# Side-chain requirements for a minibinder against a YdhG-like domain

An exposed patch of mixed chemistry poses a difficult problem: a binder must cover aromatic rings, replace the water around backbone polar groups and accommodate charges of both signs. The site considered here is such a patch, formed by strands, loops and helices of a YdhG-like domain-containing protein from Flavobacteriia.

Target sequence: MSTPIFPPNRPFTKKRCFEWRAFIRTQCPNAEEVISYGMPAFKETKVLVYYEAFKNHVGFYPTAAPIVRFEEELKASGLTFSKGAVQLPLTGVWPEALLIQMIAYRQEVAGVKVLRS

Starting binder, a helical design of 94 residues: MSELDRLIDRLNGLLALVEKAMDAQLDDPEVSEEDKETARRYKRIMDEIIRDYESAEPPPGDEEILEFISMANAAIERYVAEIAENDREQRRRQ

Predicted starting complex, target first:
Amino acid sequence: MSTPIFPPNRPFTKKRCFEWRAFIRTQCPNAEEVISYGMPAFKETKVLVYYEAFKNHVGFYPTAAPIVRFEEELKASGLTFSKGAVQLPLTGVWPEALLIQMIAYRQEVAGVKVLRS
Amino acid sequence: MSELDRLIDRLNGLLALVEKAMDAQLDDPEVSEEDKETARRYKRIMDEIIRDYESAEPPPGDEEILEFISMANAAIERYVAEIAENDREQRRRQ
Repeated sequence: MSTPIFPPNRPFTKKRCFEWRAFIRTQCPNAEEVISYGMPAFKETKVLVYYEAFKNHVGFYPTAAPIVRFEEELKASGLTFSKGAVQLPLTGVWPEALLIQMIAYRQEVAGVKVLRS
Repeated sequence: MSELDRLIDRLNGLLALVEKAMDAQLDDPEVSEEDKETARRYKRIMDEIIRDYESAEPPPGDEEILEFISMANAAIERYVAEIAENDREQRRRQ
């Protein structure tokens, strides 16, 4: 049961998490939505992406490989990130082209076919 | 020592440290029930990571160990954030 996927009592964070969930679904349409390690996640053979709502951001966890691969682009984007996590702000426009590339790279590394639109 | 052995040592050290810290919270009578509930929830998450690591077949390679480390670190980040939020709410009531 994937209800709930958002922290309680955070309506603004819930909205951004729904937007993020919808965004990932367009990139991983064959993935099953699961709860893994206490987080909502998109899984095919393996979990591709985890995410979580926090007080001031949405946490995006594409695993370490995409973060290493796109480190310079992440720095240029101004997003806060670590070796396993990227923080998506609750306001403003996300760098969607970069995020698409990171998800596609994760699918490639995991041996999952990239979705054609 | 191989790179895989180093990563396994990193994972085991991280998991042991986190479990010890959570157990200390659960055993401390000065820790609020809200913080104990938070610790119990994240202890279950750490137990899931441990079970998946121990039951992996074939045994996990470098990339899989790095993923376990990443998930443990994500759980720690969430745990710390929740404890900080709980403590802010408790101070507000005082």

All structures and changes in binding come from a computational assessment of predicted interfaces, and none is measured. Each variant carries one binder mutation and is compared with the reference, the best design up to that point.

## 1. I49M

I49, on binder helix 2, packs against the ring of target Y37. With methionine here, predicted affinity decreases. The variant has no reliable pose, but a flexible, unbranched chain plausibly supports the ring less well than compact isoleucine.

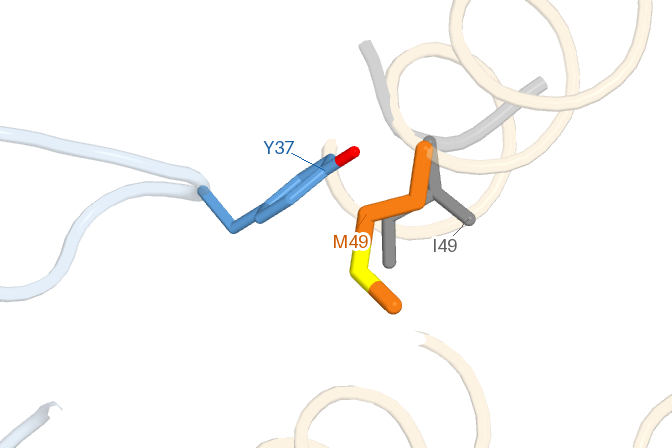
I49M beside target Y37, with the old side chain in gray, the new one in orange and target residues in blue. Here and below, any dashes link polar atoms that lie close in one sampled model; some don't hold up in repeat predictions, and the text doesn't count them.

## 2. F68M

Binder F68, on helix 3, only grazes target Y37. Its replacement by methionine is disfavored by the calculation, and the binder's placement becomes uncertain. So marginal a contact hardly explains the loss; the phenylalanine may instead help to brace the binder's own helices.

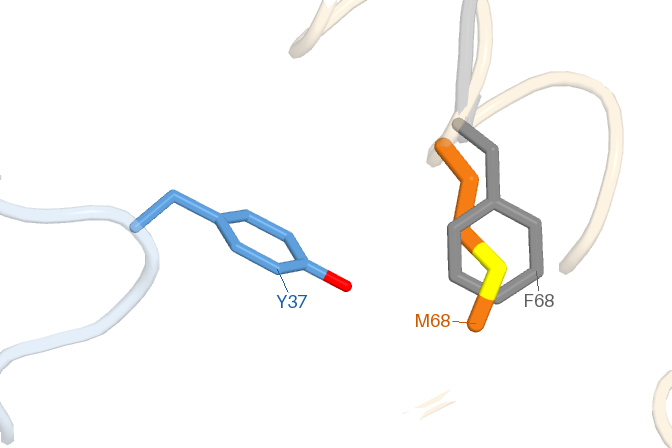
F68M and target Y37.

## 3. A74G

This mutation removes the methyl group with which A74, on helix 3, rests against target Y61. The variant is inferior by the score and gives no dependable pose. Glycine probably costs both nonpolar contact and helix stability.

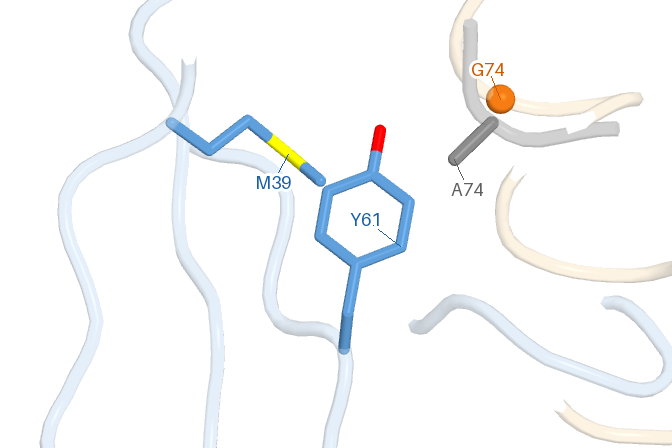
A74G with target M39 and Y61.

## 4. R88E

R88, toward the end of helix 3, holds a positive charge close to target K55. When it becomes glutamate, predicted affinity increases, and the variant becomes the reference. E88 makes no persistent target contact in this model, so the likely benefit is relief of repulsion between like charges.

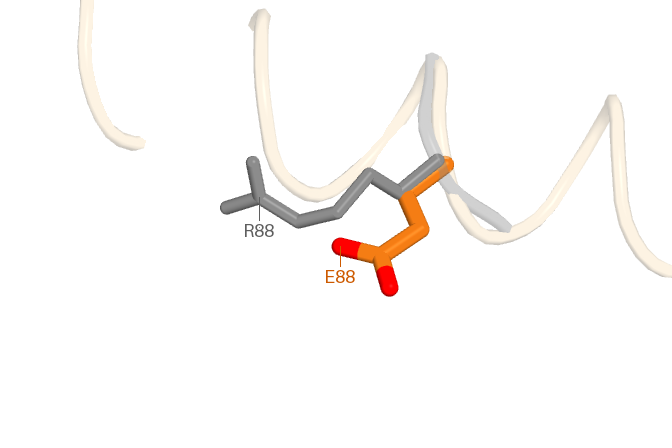
R88E, with the old binder superposed on the new pose and no target residue near enough to draw.

## 5. A74R

The alanine lying against target Y61 is now replaced by arginine. Predicted affinity is essentially unchanged, and A74 is retained. R74 still packs on Y61, although the pose shifts and binder E67 loses its salt bridge to target R106. Taken with A74G, this suggests that the position needs side-chain carbon against the ring, which either a methyl group or the stem of arginine can supply.

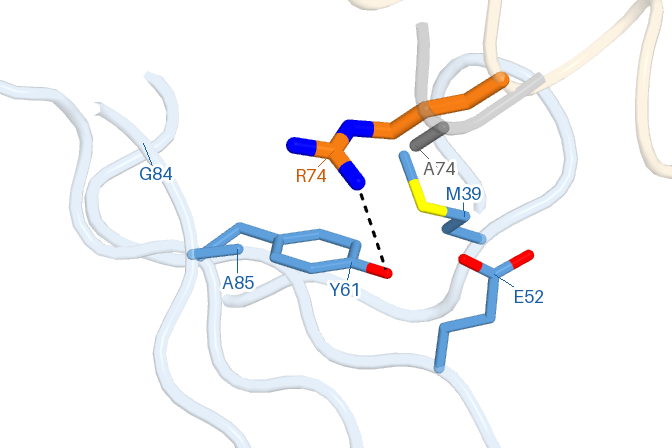
A74R among target M39, E52, Y61, G84 and A85.

## 6. E63L

Binder E63, on helix 3, makes only glancing contact with target V109. Leucine at this position is disfavored by the calculation. Its contact with V109 is just as tenuous, so the contacts do not account for the result. One possibility is that the new hydrophobic group remains largely exposed to water.

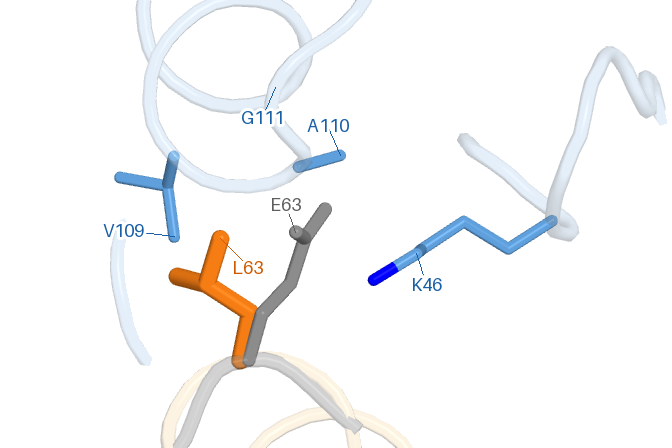
E63L near target K46, V109, A110 and G111, with the old binder superposed on the new pose.

## 7. S70G

S70, midway along helix 3, brushes target K83 and G84. On mutation to glycine, predicted affinity decreases sharply and no pose can be assigned with confidence. The light contacts alone seem insufficient to explain this, and added flexibility in the binding helix may contribute.

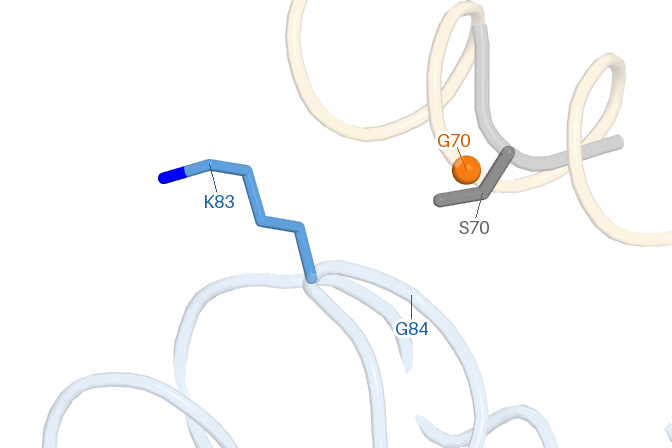
S70G with target K83 and G84.

## 8. E48P

In the reference, E48 of helix 2 packs on target Y37 and hydrogen-bonds to its backbone. The proline variant is markedly inferior by the score, and its binding mode is unresolved. Proline lacks the amide hydrogen that a helix requires, so it probably distorts this segment as well as removing the glutamate's contacts.

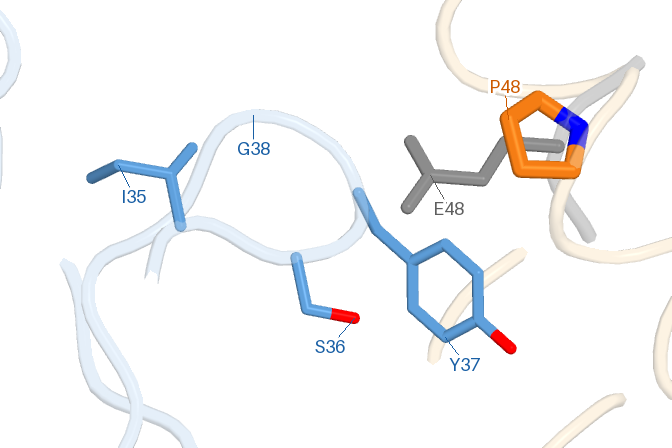
E48P beside target I35, S36, Y37 and G38, with the variant superposed on the earlier pose.

## 9. R78D

R78, on helix 3, forms a salt bridge with target E52, packs against target M39 and E52, and hydrogen-bonds to the backbone of target Y37 and G38. With aspartate in its place, predicted affinity decreases and the model settles on no clear pose. Aspartate is presumably too short to span these partners, and it can neither donate hydrogen bonds to backbone carbonyls nor pair with a glutamate.

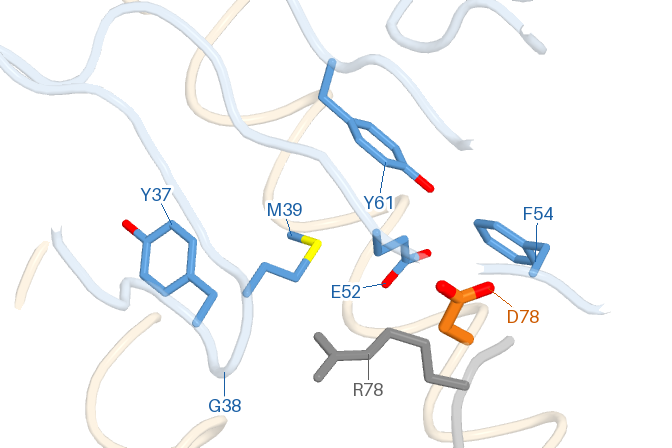
R78D with target Y37, G38, M39, E52, F54 and Y61, the variant superposed on the earlier pose.

## 10. D52P

Binder D52, on helix 2, both hydrogen-bonds to target Y37 and packs against it. Proline here is strongly disfavored by the calculation, leaving no trustworthy pose. As at position 48, the loss of a polar contact cannot be separated from likely damage to the helix.

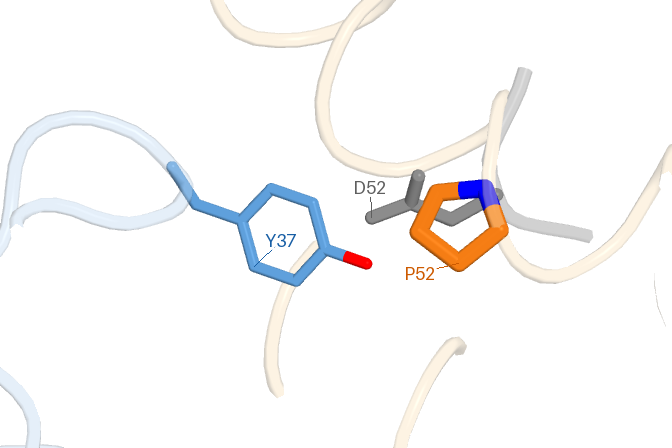
D52P and target Y37, with the variant superposed on the earlier pose.

## 11. R78L

Leucine now replaces the arginine that links target E52, M39 and the Y37–G38 backbone. Predicted affinity decreases steeply, again without a well-defined complex. Since neutral leucine fares poorly too, charge repulsion cannot be the whole explanation for R78D. Both results point to a need for arginine's reach, positive charge and hydrogen-bond donors.

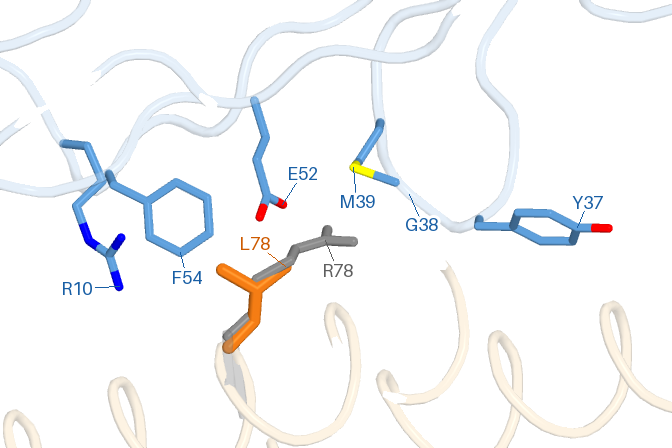
R78L with target R10, Y37, G38, M39, E52 and F54, the variant superposed on the earlier pose.

## 12. I49F

The isoleucine that packs on target Y37 is exchanged for phenylalanine. This variant is far inferior by the score, and its position on the target is uncertain. Methionine and phenylalanine are both hydrophobic, so shape appears to matter here: isoleucine may fit a space that suits neither a longer chain nor, still less, a rigid ring.

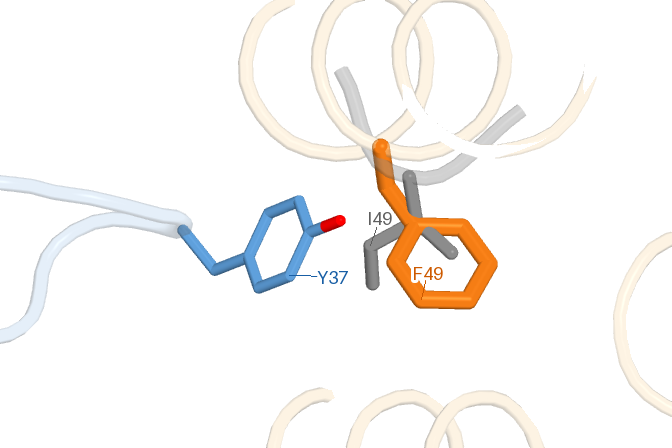
I49F and target Y37, with the variant superposed on the earlier pose.

## 13. N73H

N73, on helix 3, has no consistent contact with the target. Histidine at this position is strongly favored by the calculation and is carried forward alongside R88E. H73 also lacks a persistent contact in this model, leaving the large gain unexplained. An indirect effect on the helix or its seating is possible.

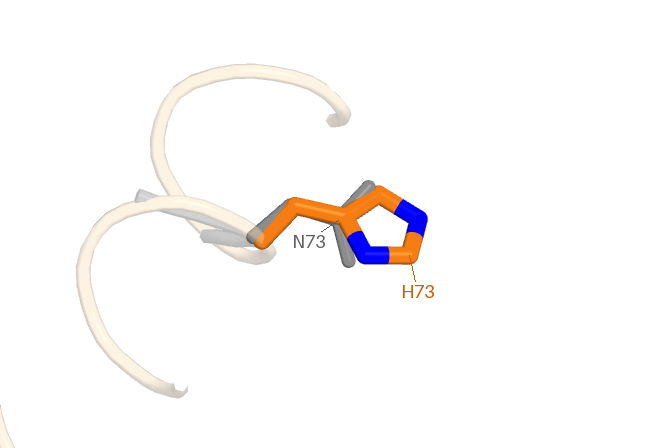
N73H, with the old binder superposed on the new pose and no target residue within drawing range.

## 14. R10Q

Binder R10, on helix 1, lies near the like charge of target K83. The glutamine variant is about equal to the reference by the score and is not adopted. Q10 removes the charge pairing and only skims K83. That repulsion is evidently minor, perhaps because water screens it.

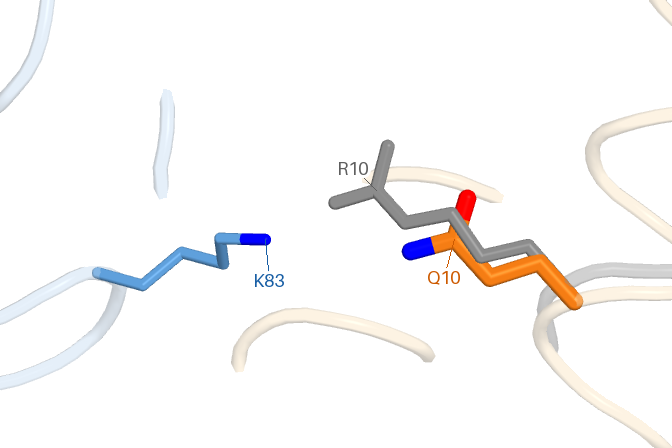
Binder mutation R10Q and target K83.

## 15. S70G

This mutation is revisited in the current reference, where S70 packs on target T63 and A64 and hydrogen-bonds to the A64 backbone. Predicted affinity again decreases sharply. G70 retains only a faint contact with target G84, and new packing of binder E67 on target T63 does not compensate. Losing the hydroxyl may matter here, while a loosened helix could explain the result in both backgrounds.

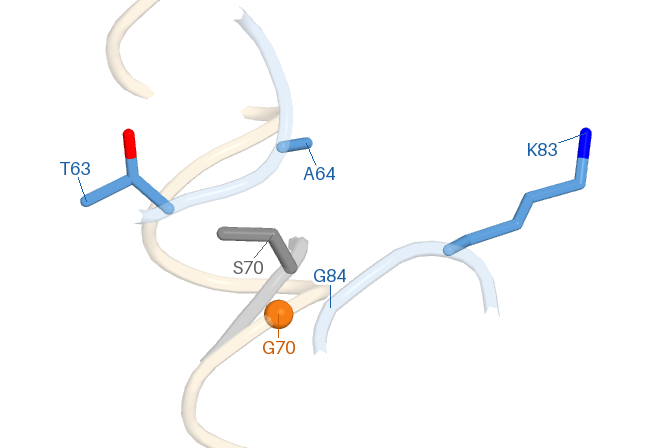
S70G with target T63, A64, K83 and G84.

## 16. E82R

E82, on helix 3, places its carboxylate near that of target E52. Reversal to arginine is favored by the calculation, and this variant becomes the reference. R82 forms a salt bridge with target E52, hydrogen-bonds to the backbone of target A53 and packs on target F54. Turning repulsion into attraction is the likely source of the gain.

Other contacts also change. Binder R41 gains a hydrogen bond to the target G38 backbone, and binder E85 now packs on F54. Binder E48 loses its hydrogen bond to the target Y37 backbone, and binder R10 no longer lies close to target K83.

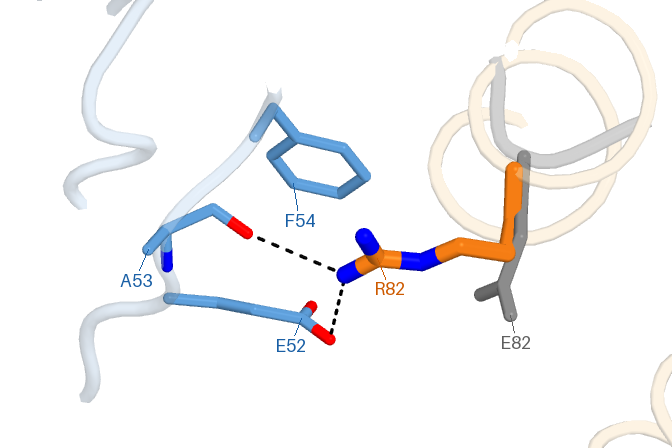
E82R with target E52, A53 and F54.

## 17. R41T

Threonine replaces R41, the helix 2 residue that hydrogen-bonds to the target G38 backbone. The calculation shows no clear preference, so R41 stays. T41 has no lasting target contact and binder I45 loses its packing on G38, while binder S70 gains packing on target T63. The hydrogen bond seems either dispensable or offset by this adjustment.

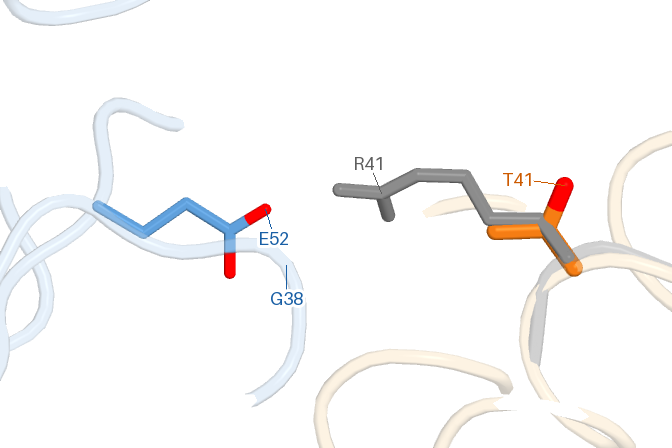
R41T near target G38 and E52.

## 18. D5E

D5, on helix 1, makes no regular contact with the target. Lengthening it to glutamate leaves predicted affinity about the same, and the reference is kept. E5 likewise stays out of the interface, so little effect is expected from a change that preserves the charge.

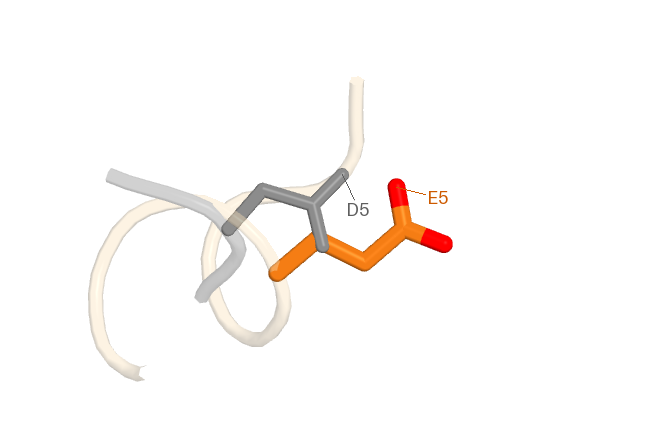
D5E, with no target residue close enough to be shown.

## Final design and requirements of the site

The best design combines R88E, N73H and E82R. It is far superior to the starting binder by the score, and its interface is predicted with confidence.

Final sequence: MSELDRLIDRLNGLLALVEKAMDAQLDDPEVSEEDKETARRYKRIMDEIIRDYESAEPPPGDEEILEFISMAHAAIERYVARIAENDEEQRRRQ

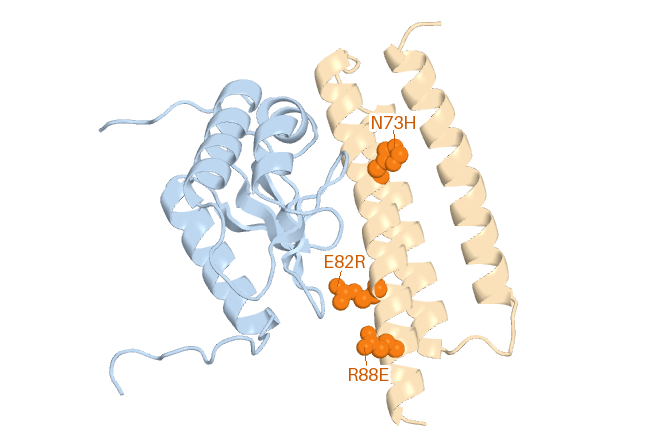
The final complex, with the target in pale blue, the binder in pale orange and side chains that differ from the start as orange spheres.

In this complex, binder H73 packs on target K83 and binder E88 forms a salt bridge with target K55. Neither contact is persistent when its mutation is first introduced, so neither is an established cause of the gain.

The predictions favor a close-fitting cradle for target Y37, built from binder I45, E48, I49, D52 and M71, with isoleucine preferred at 49 and phenylalanine nearby at 68. They favor long, positive hydrogen-bond donors at binder positions 78 and 82, where arginines pair with target E52 and reach the neighboring backbone and F54. Acidic residues suit the basic parts of the site: binder E88 faces target K55, and binder E67 bridges target K46 and R106. Along helix 3, serine at 70 meets the target A64 backbone, histidine is preferred to asparagine at 73, and alanine at 74 suffices to cover target Y61.

The calculations argue against proline at 48 or 52, glycine at 70 or 74, longer or bulkier hydrophobic residues at 49, leucine at the peripheral position 63 and the loss of R78. They also favor keeping negative charge away from target E52 and positive charge at position 88 away from target K55.